Student: The target is an IS110 family transposase from Rhodobacterales: MKDTIGIDISKDKLDAYWLAKEEHKQFSNDKKGVKALALWAATTGVSRVIFESTGIYHRCVETGLAQHAIGFSRVNPRQARRFGEGAGQLAKTDRVDAVMLAKWGRYYS

The starting design is a 78-residue minibinder: SEEQDYRDDQELQDLLLAASDAVDDGDTKRIREVSRKLRKLLRKTKRLRRKFKRLSRFFDDDPIMVRILSSVIGDVEQ

How does it sit on the target?

Tutor: All structures and binding changes here are computed predictions, not measurements. The binder lays helices 1 and 3 against a target helix. From helix 1, Gln13 meets target Leu39 and Trp40, and Leu17 meets target Ala36 and Leu39. From helix 3, Leu55 and Phe58 cover target Leu39 and Ala42. Binder Tyr6 and Gln10 reach the neighbouring strands, while Asp21 and Asp61 pair with target Lys32 and Lys35.

Student: Is the binder weaker or stronger with E2D/F59W?

Tutor: Stronger, by prediction, so both mutations carry forward. Binder Phe59 touches target Lys35, and the larger Trp59 reaches Leu39 too. Binder Asp9 and Phe58 gain packing against target Thr43 and Lys35 respectively, though Asp61 loses its salt bridge. Position 2 makes no lasting contact, so tryptophan is the likelier cause, but the pair isn't separated.

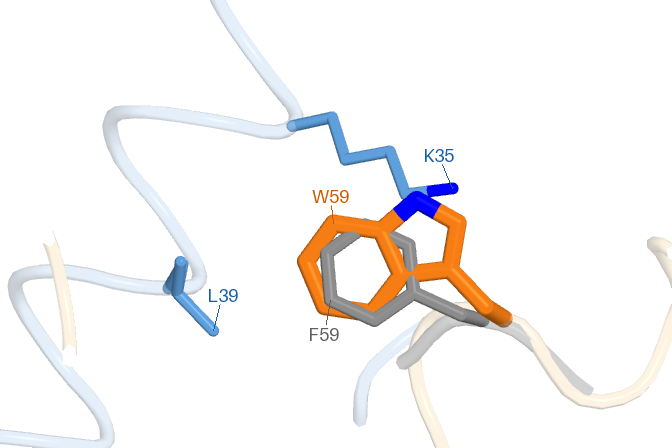
F59W beside target Lys35 and Leu39, with the old side chain gray, the new one orange and target residues blue. Only one of the repeated predictions is pictured each time, with dashes for its possible hydrogen bonds; the text counts only contacts that most of the models share.

Student: Does L17N bring stronger binding than the best design so far?

Tutor: No, predicted binding weakens sharply. Binder Leu17 rests against target Ala36 and Leu39, whereas asparagine only grazes Leu39. It probably leaves that nonpolar patch poorly covered.

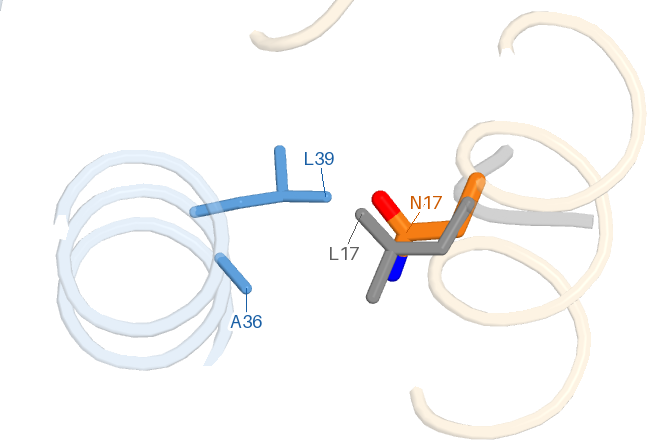
L17N with target Ala36 and Leu39.

Student: Is it true that R67E/V72I would leave binding unaffected?

Tutor: No, binding is expected to drop. Both positions lie in binder helix 4, with no persistent target contact before or after. The contacts don't explain the loss.

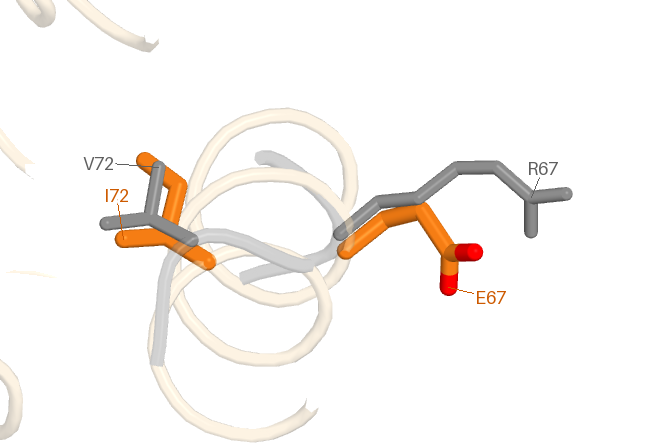
R67E/V72I, with no target residue near enough to draw.

Student: Is binding enhanced by Q10M?

Tutor: Yes, in the model, and Met10 carries forward. In binder helix 1, Gln10 merely brushes target Glu23 and Lys25, while methionine settles against Trp40. A flexible nonpolar chain plausibly suits that aromatic surface. Target Thr43 also trades contact with binder Asp9 for Leu55.

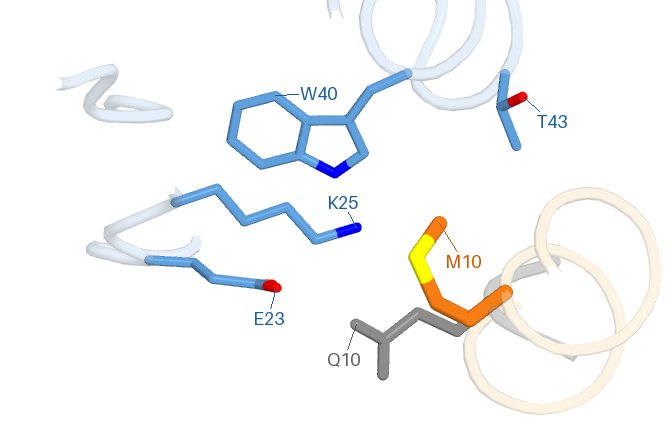
Q10M with target Glu23, Lys25, Trp40 and Thr43.

Student: Give me a call on L55D: keep, cut, or indifferent?

Tutor: Cut; predicted binding worsens greatly. Binder Leu55 spans target Leu39, Ala42 and Thr43, and aspartate retains only Leu39. Binder Lys51 and Arg54 lose their hydrogen bonds to the target backbone, and new contacts from helix 1 don't compensate. Burying a charge against this largely nonpolar surface is probably costly.

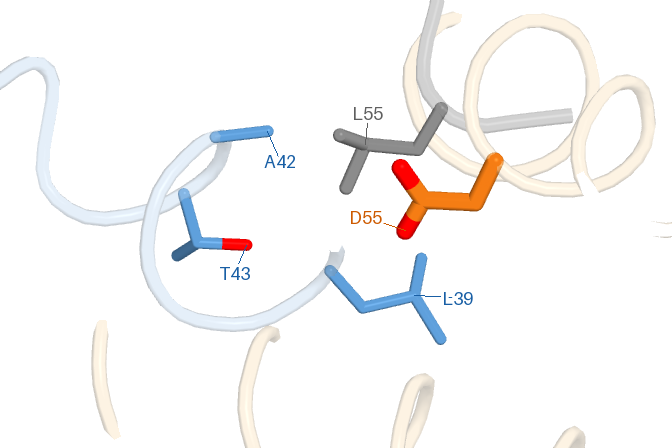
L55D with target Leu39, Ala42 and Thr43.

Student: Does Y6F weaken binding?

Tutor: Yes, it is predicted to. Binder Tyr6 leans on target Trp18 and hydrogen-bonds to Glu23. Phenylalanine keeps Trp18 and adds target Lys21, but lacks the hydroxyl, which suggests the hydrogen bond is worth more than the added packing.

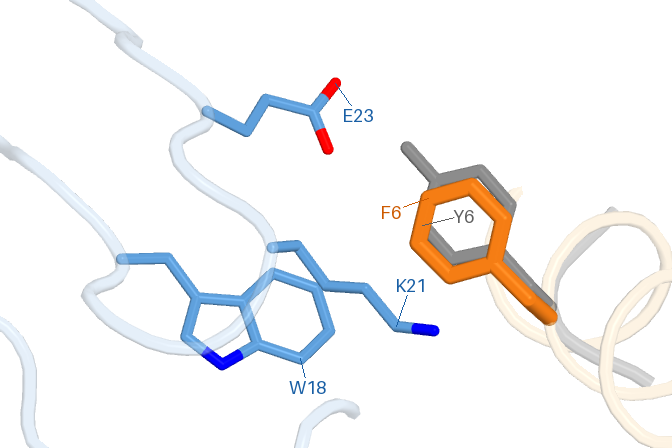
Y6F with target Trp18, Lys21 and Glu23.

Student: Weaker or stronger with D9L?

Tutor: Weaker, in the prediction. At this helix 1 position, both side chains only skim target Thr43, so leucine finds little to bury itself against. Binder Arg54 loses its hydrogen bond to the backbone of target Ala42, while binder Lys51 gains one there and touches Thr43. That exchange doesn't clearly explain the drop.

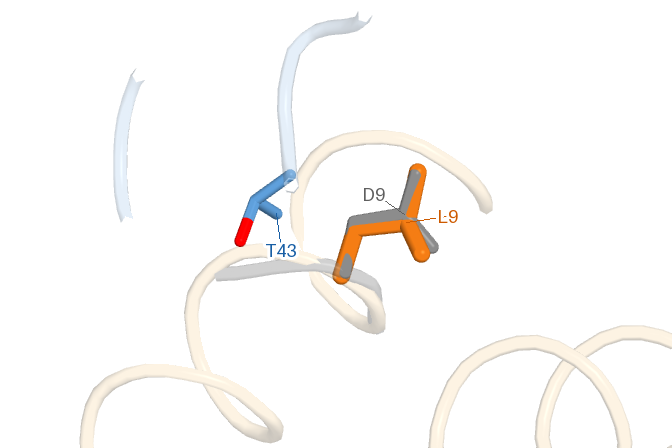
D9L with target Thr43.

Student: Does E3Q/Q13S give stronger binding than the best design so far?

Tutor: No, computed binding is about level, and neither mutation is retained. Binder Gln13 contacts target Leu39 and Trp40 and hydrogen-bonds to the Trp40 backbone. Serine touches target Thr43 instead, and binder Tyr6 picks up target Lys21. Position 3 stays off the interface. Gains and losses may cancel.

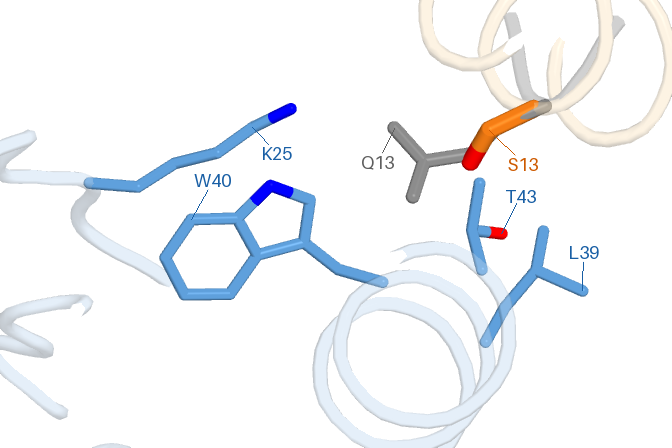
Q13S with target Lys25, Leu39, Trp40 and Thr43.

Student: Would F58L leave binding unaffected?

Tutor: No, modelled binding falls steeply. In binder helix 3, Phe58 nestles among target Lys35, Ala38, Leu39, Ala42 and His68, and its backbone hydrogen-bonds to Lys35. The leucine candidate can't be placed reliably on the target, so its contacts are unknown. Perhaps leucine can't replace the ring's broad, flat surface.

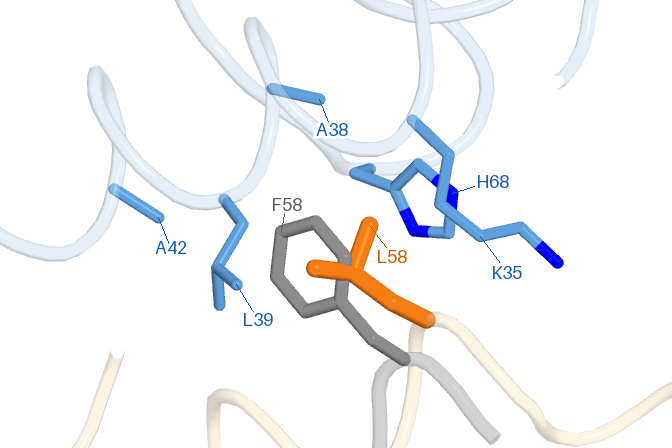
F58L with target Lys35, Ala38, Leu39, Ala42 and His68.

Student: Does the Q13F candidate enhance binding?

Tutor: Yes, predicted binding is enhanced, making this the best design so far. Binder Phe13 gives up glutamine's hydrogen bond but keeps target Leu39 and Trp40 and adds Lys25 and Thr43. Binder Tyr6, Met10 and Leu16 also gain contacts with target Lys21, Trp18 and Leu39 respectively. The ring seems to fill the space between target helix and strand, seating helix 1 more snugly.

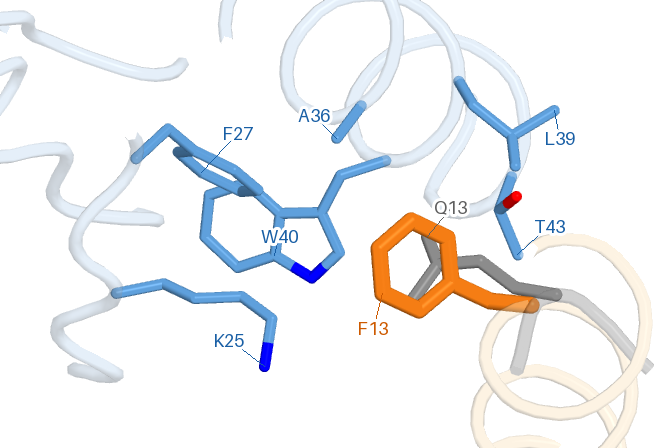
Q13F with target Lys25, Phe27, Ala36, Leu39, Trp40 and Thr43.

Student: Keep, cut, or indifferent on F58W?

Tutor: Cut; computed binding is much worse. Binder Trp58 touches the same target residues as phenylalanine, but its backbone hydrogen bond to target Lys35 is gone. The bulkier ring may push the backbone out of position.

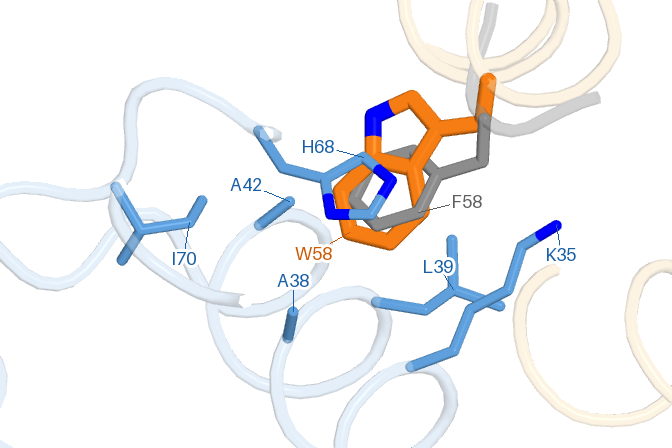
F58W with target Lys35, Ala38, Leu39, Ala42, His68 and Ile70.

Student: Does L17Q weaken binding?

Tutor: No, predicted binding looks unaffected, and binder Leu17 stays. Glutamine preserves the contacts with target Ala36 and Leu39. It is one methylene longer than asparagine, which fares so poorly, so reach seems to matter more here than a wholly nonpolar side chain.

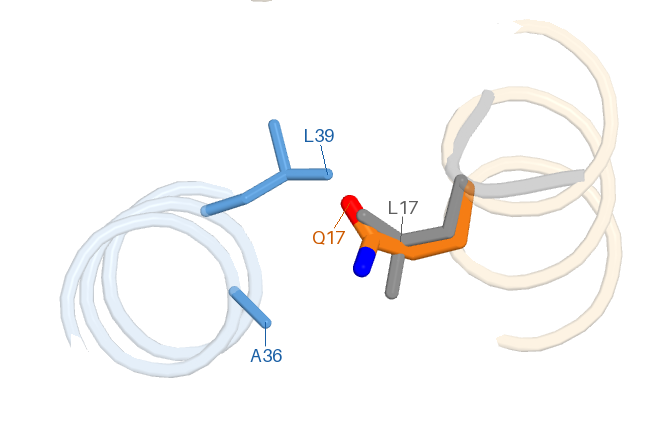
L17Q with target Ala36 and Leu39.

Student: Is the binder with F58Y weaker or stronger?

Tutor: Weaker, the model says. Tyrosine keeps phenylalanine's contacts and adds a hydrogen bond to the backbone of target Ala38, but binder Leu16 loses touch with target Leu39. Accommodating the hydroxyl, and stripping water from it, may cost more than the new bond returns.

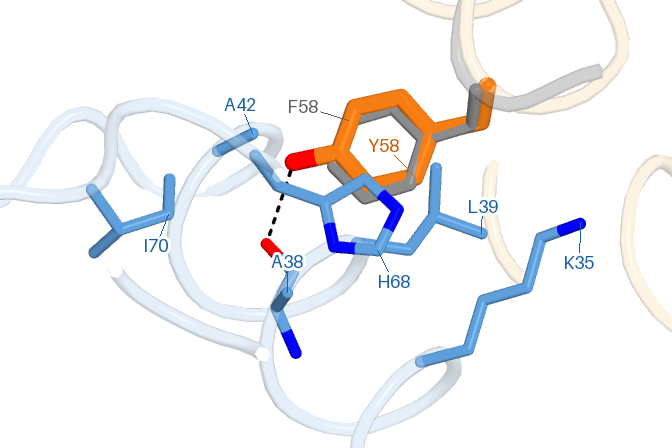
F58Y with target Lys35, Ala38, Leu39, Ala42, His68 and Ile70.

Student: Does F58S bring about stronger binding than the best design so far?

Tutor: No, binding is predicted to weaken greatly. Binder Ser58 keeps the backbone hydrogen bond to target Lys35 and forms another with His68, but all the ring's packing disappears. A polar contact apparently can't make up for an unfilled pocket.

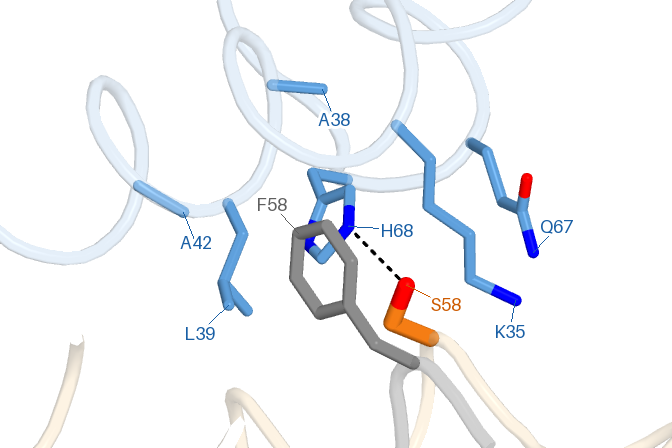
F58S with target Lys35, Ala38, Leu39, Ala42, Gln67 and His68.

Student: Is it true that D21A would leave binding unaffected?

Tutor: Yes, essentially, according to the prediction, so binder Asp21 remains. Alanine removes the salt bridge from helix 1 to target Lys32 and offers no replacement. That pairing probably adds little, as is common where water competes for the charges.

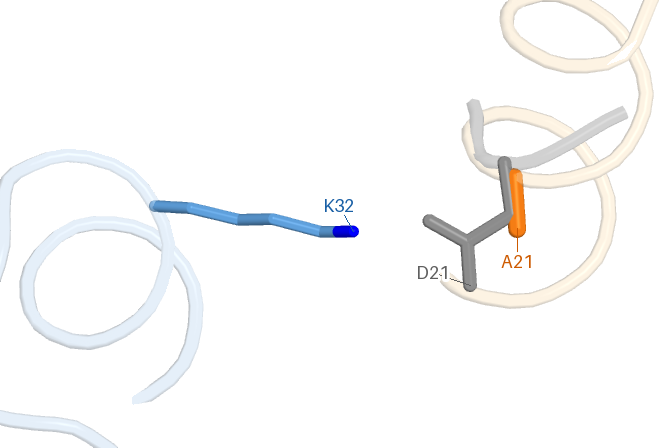
D21A with target Lys32.

Student: Is binding enhanced by F58A?

Tutor: No, modelled binding is heavily diminished. Binder Ala58 loses the ring's packing and the backbone hydrogen bond, retaining only a faint touch on target His68. Binder Trp59 also loses target Lys35, so the phenyl ring may help position its neighbour.

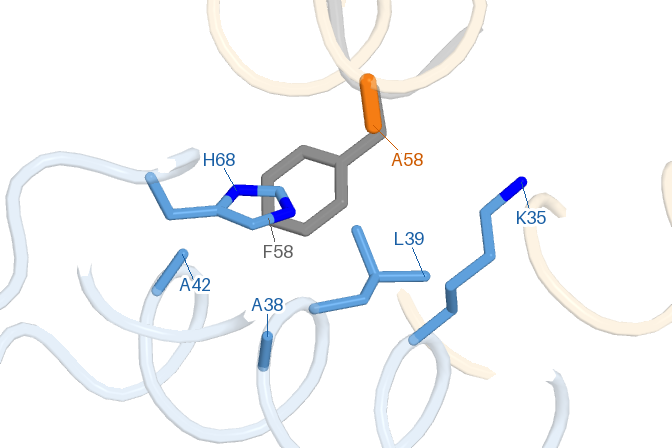
F58A with target Lys35, Ala38, Leu39, Ala42 and His68.

Student: Which design is best overall?

Tutor: The one carrying E2D/Q10M/Q13F/F59W, which has a confidently modelled interface and is predicted to bind far better than the start: SDEQDYRDDMELFDLLLAASDAVDDGDTKRIREVSRKLRKLLRKTKRLRRKFKRLSRFWDDDPIMVRILSSVIGDVEQ

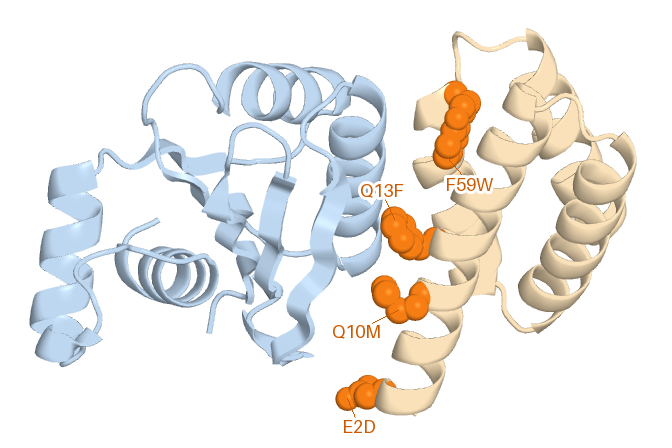
The final complex, with the target pale blue, the binder pale orange and the E2D/Q10M/Q13F/F59W side chains as orange spheres.

Student: So what does this target want from a binder?

Tutor: The predictions favor close-fitting nonpolar cover around target Leu39 and Trp40. On binder helix 3, that means Leu55 and phenylalanine at 58, where smaller residues, tyrosine and tryptophan all lose ground. Trp59 probably helps, though it arrives with a second mutation. On helix 1, they favor Met10 and Phe13 against target Trp40, a side chain at 17 that reaches target Ala36 and Leu39, and Tyr6 with its hydroxyl for target Glu23.

They argue against aspartate at binder position 55, asparagine at 17, leucine at the peripheral position 9 and, for unclear reasons, R67E/V72I. The salt bridge from binder Asp21 looks dispensable, and extra hydrogen bonds at 58 don't substitute for a ring that fits.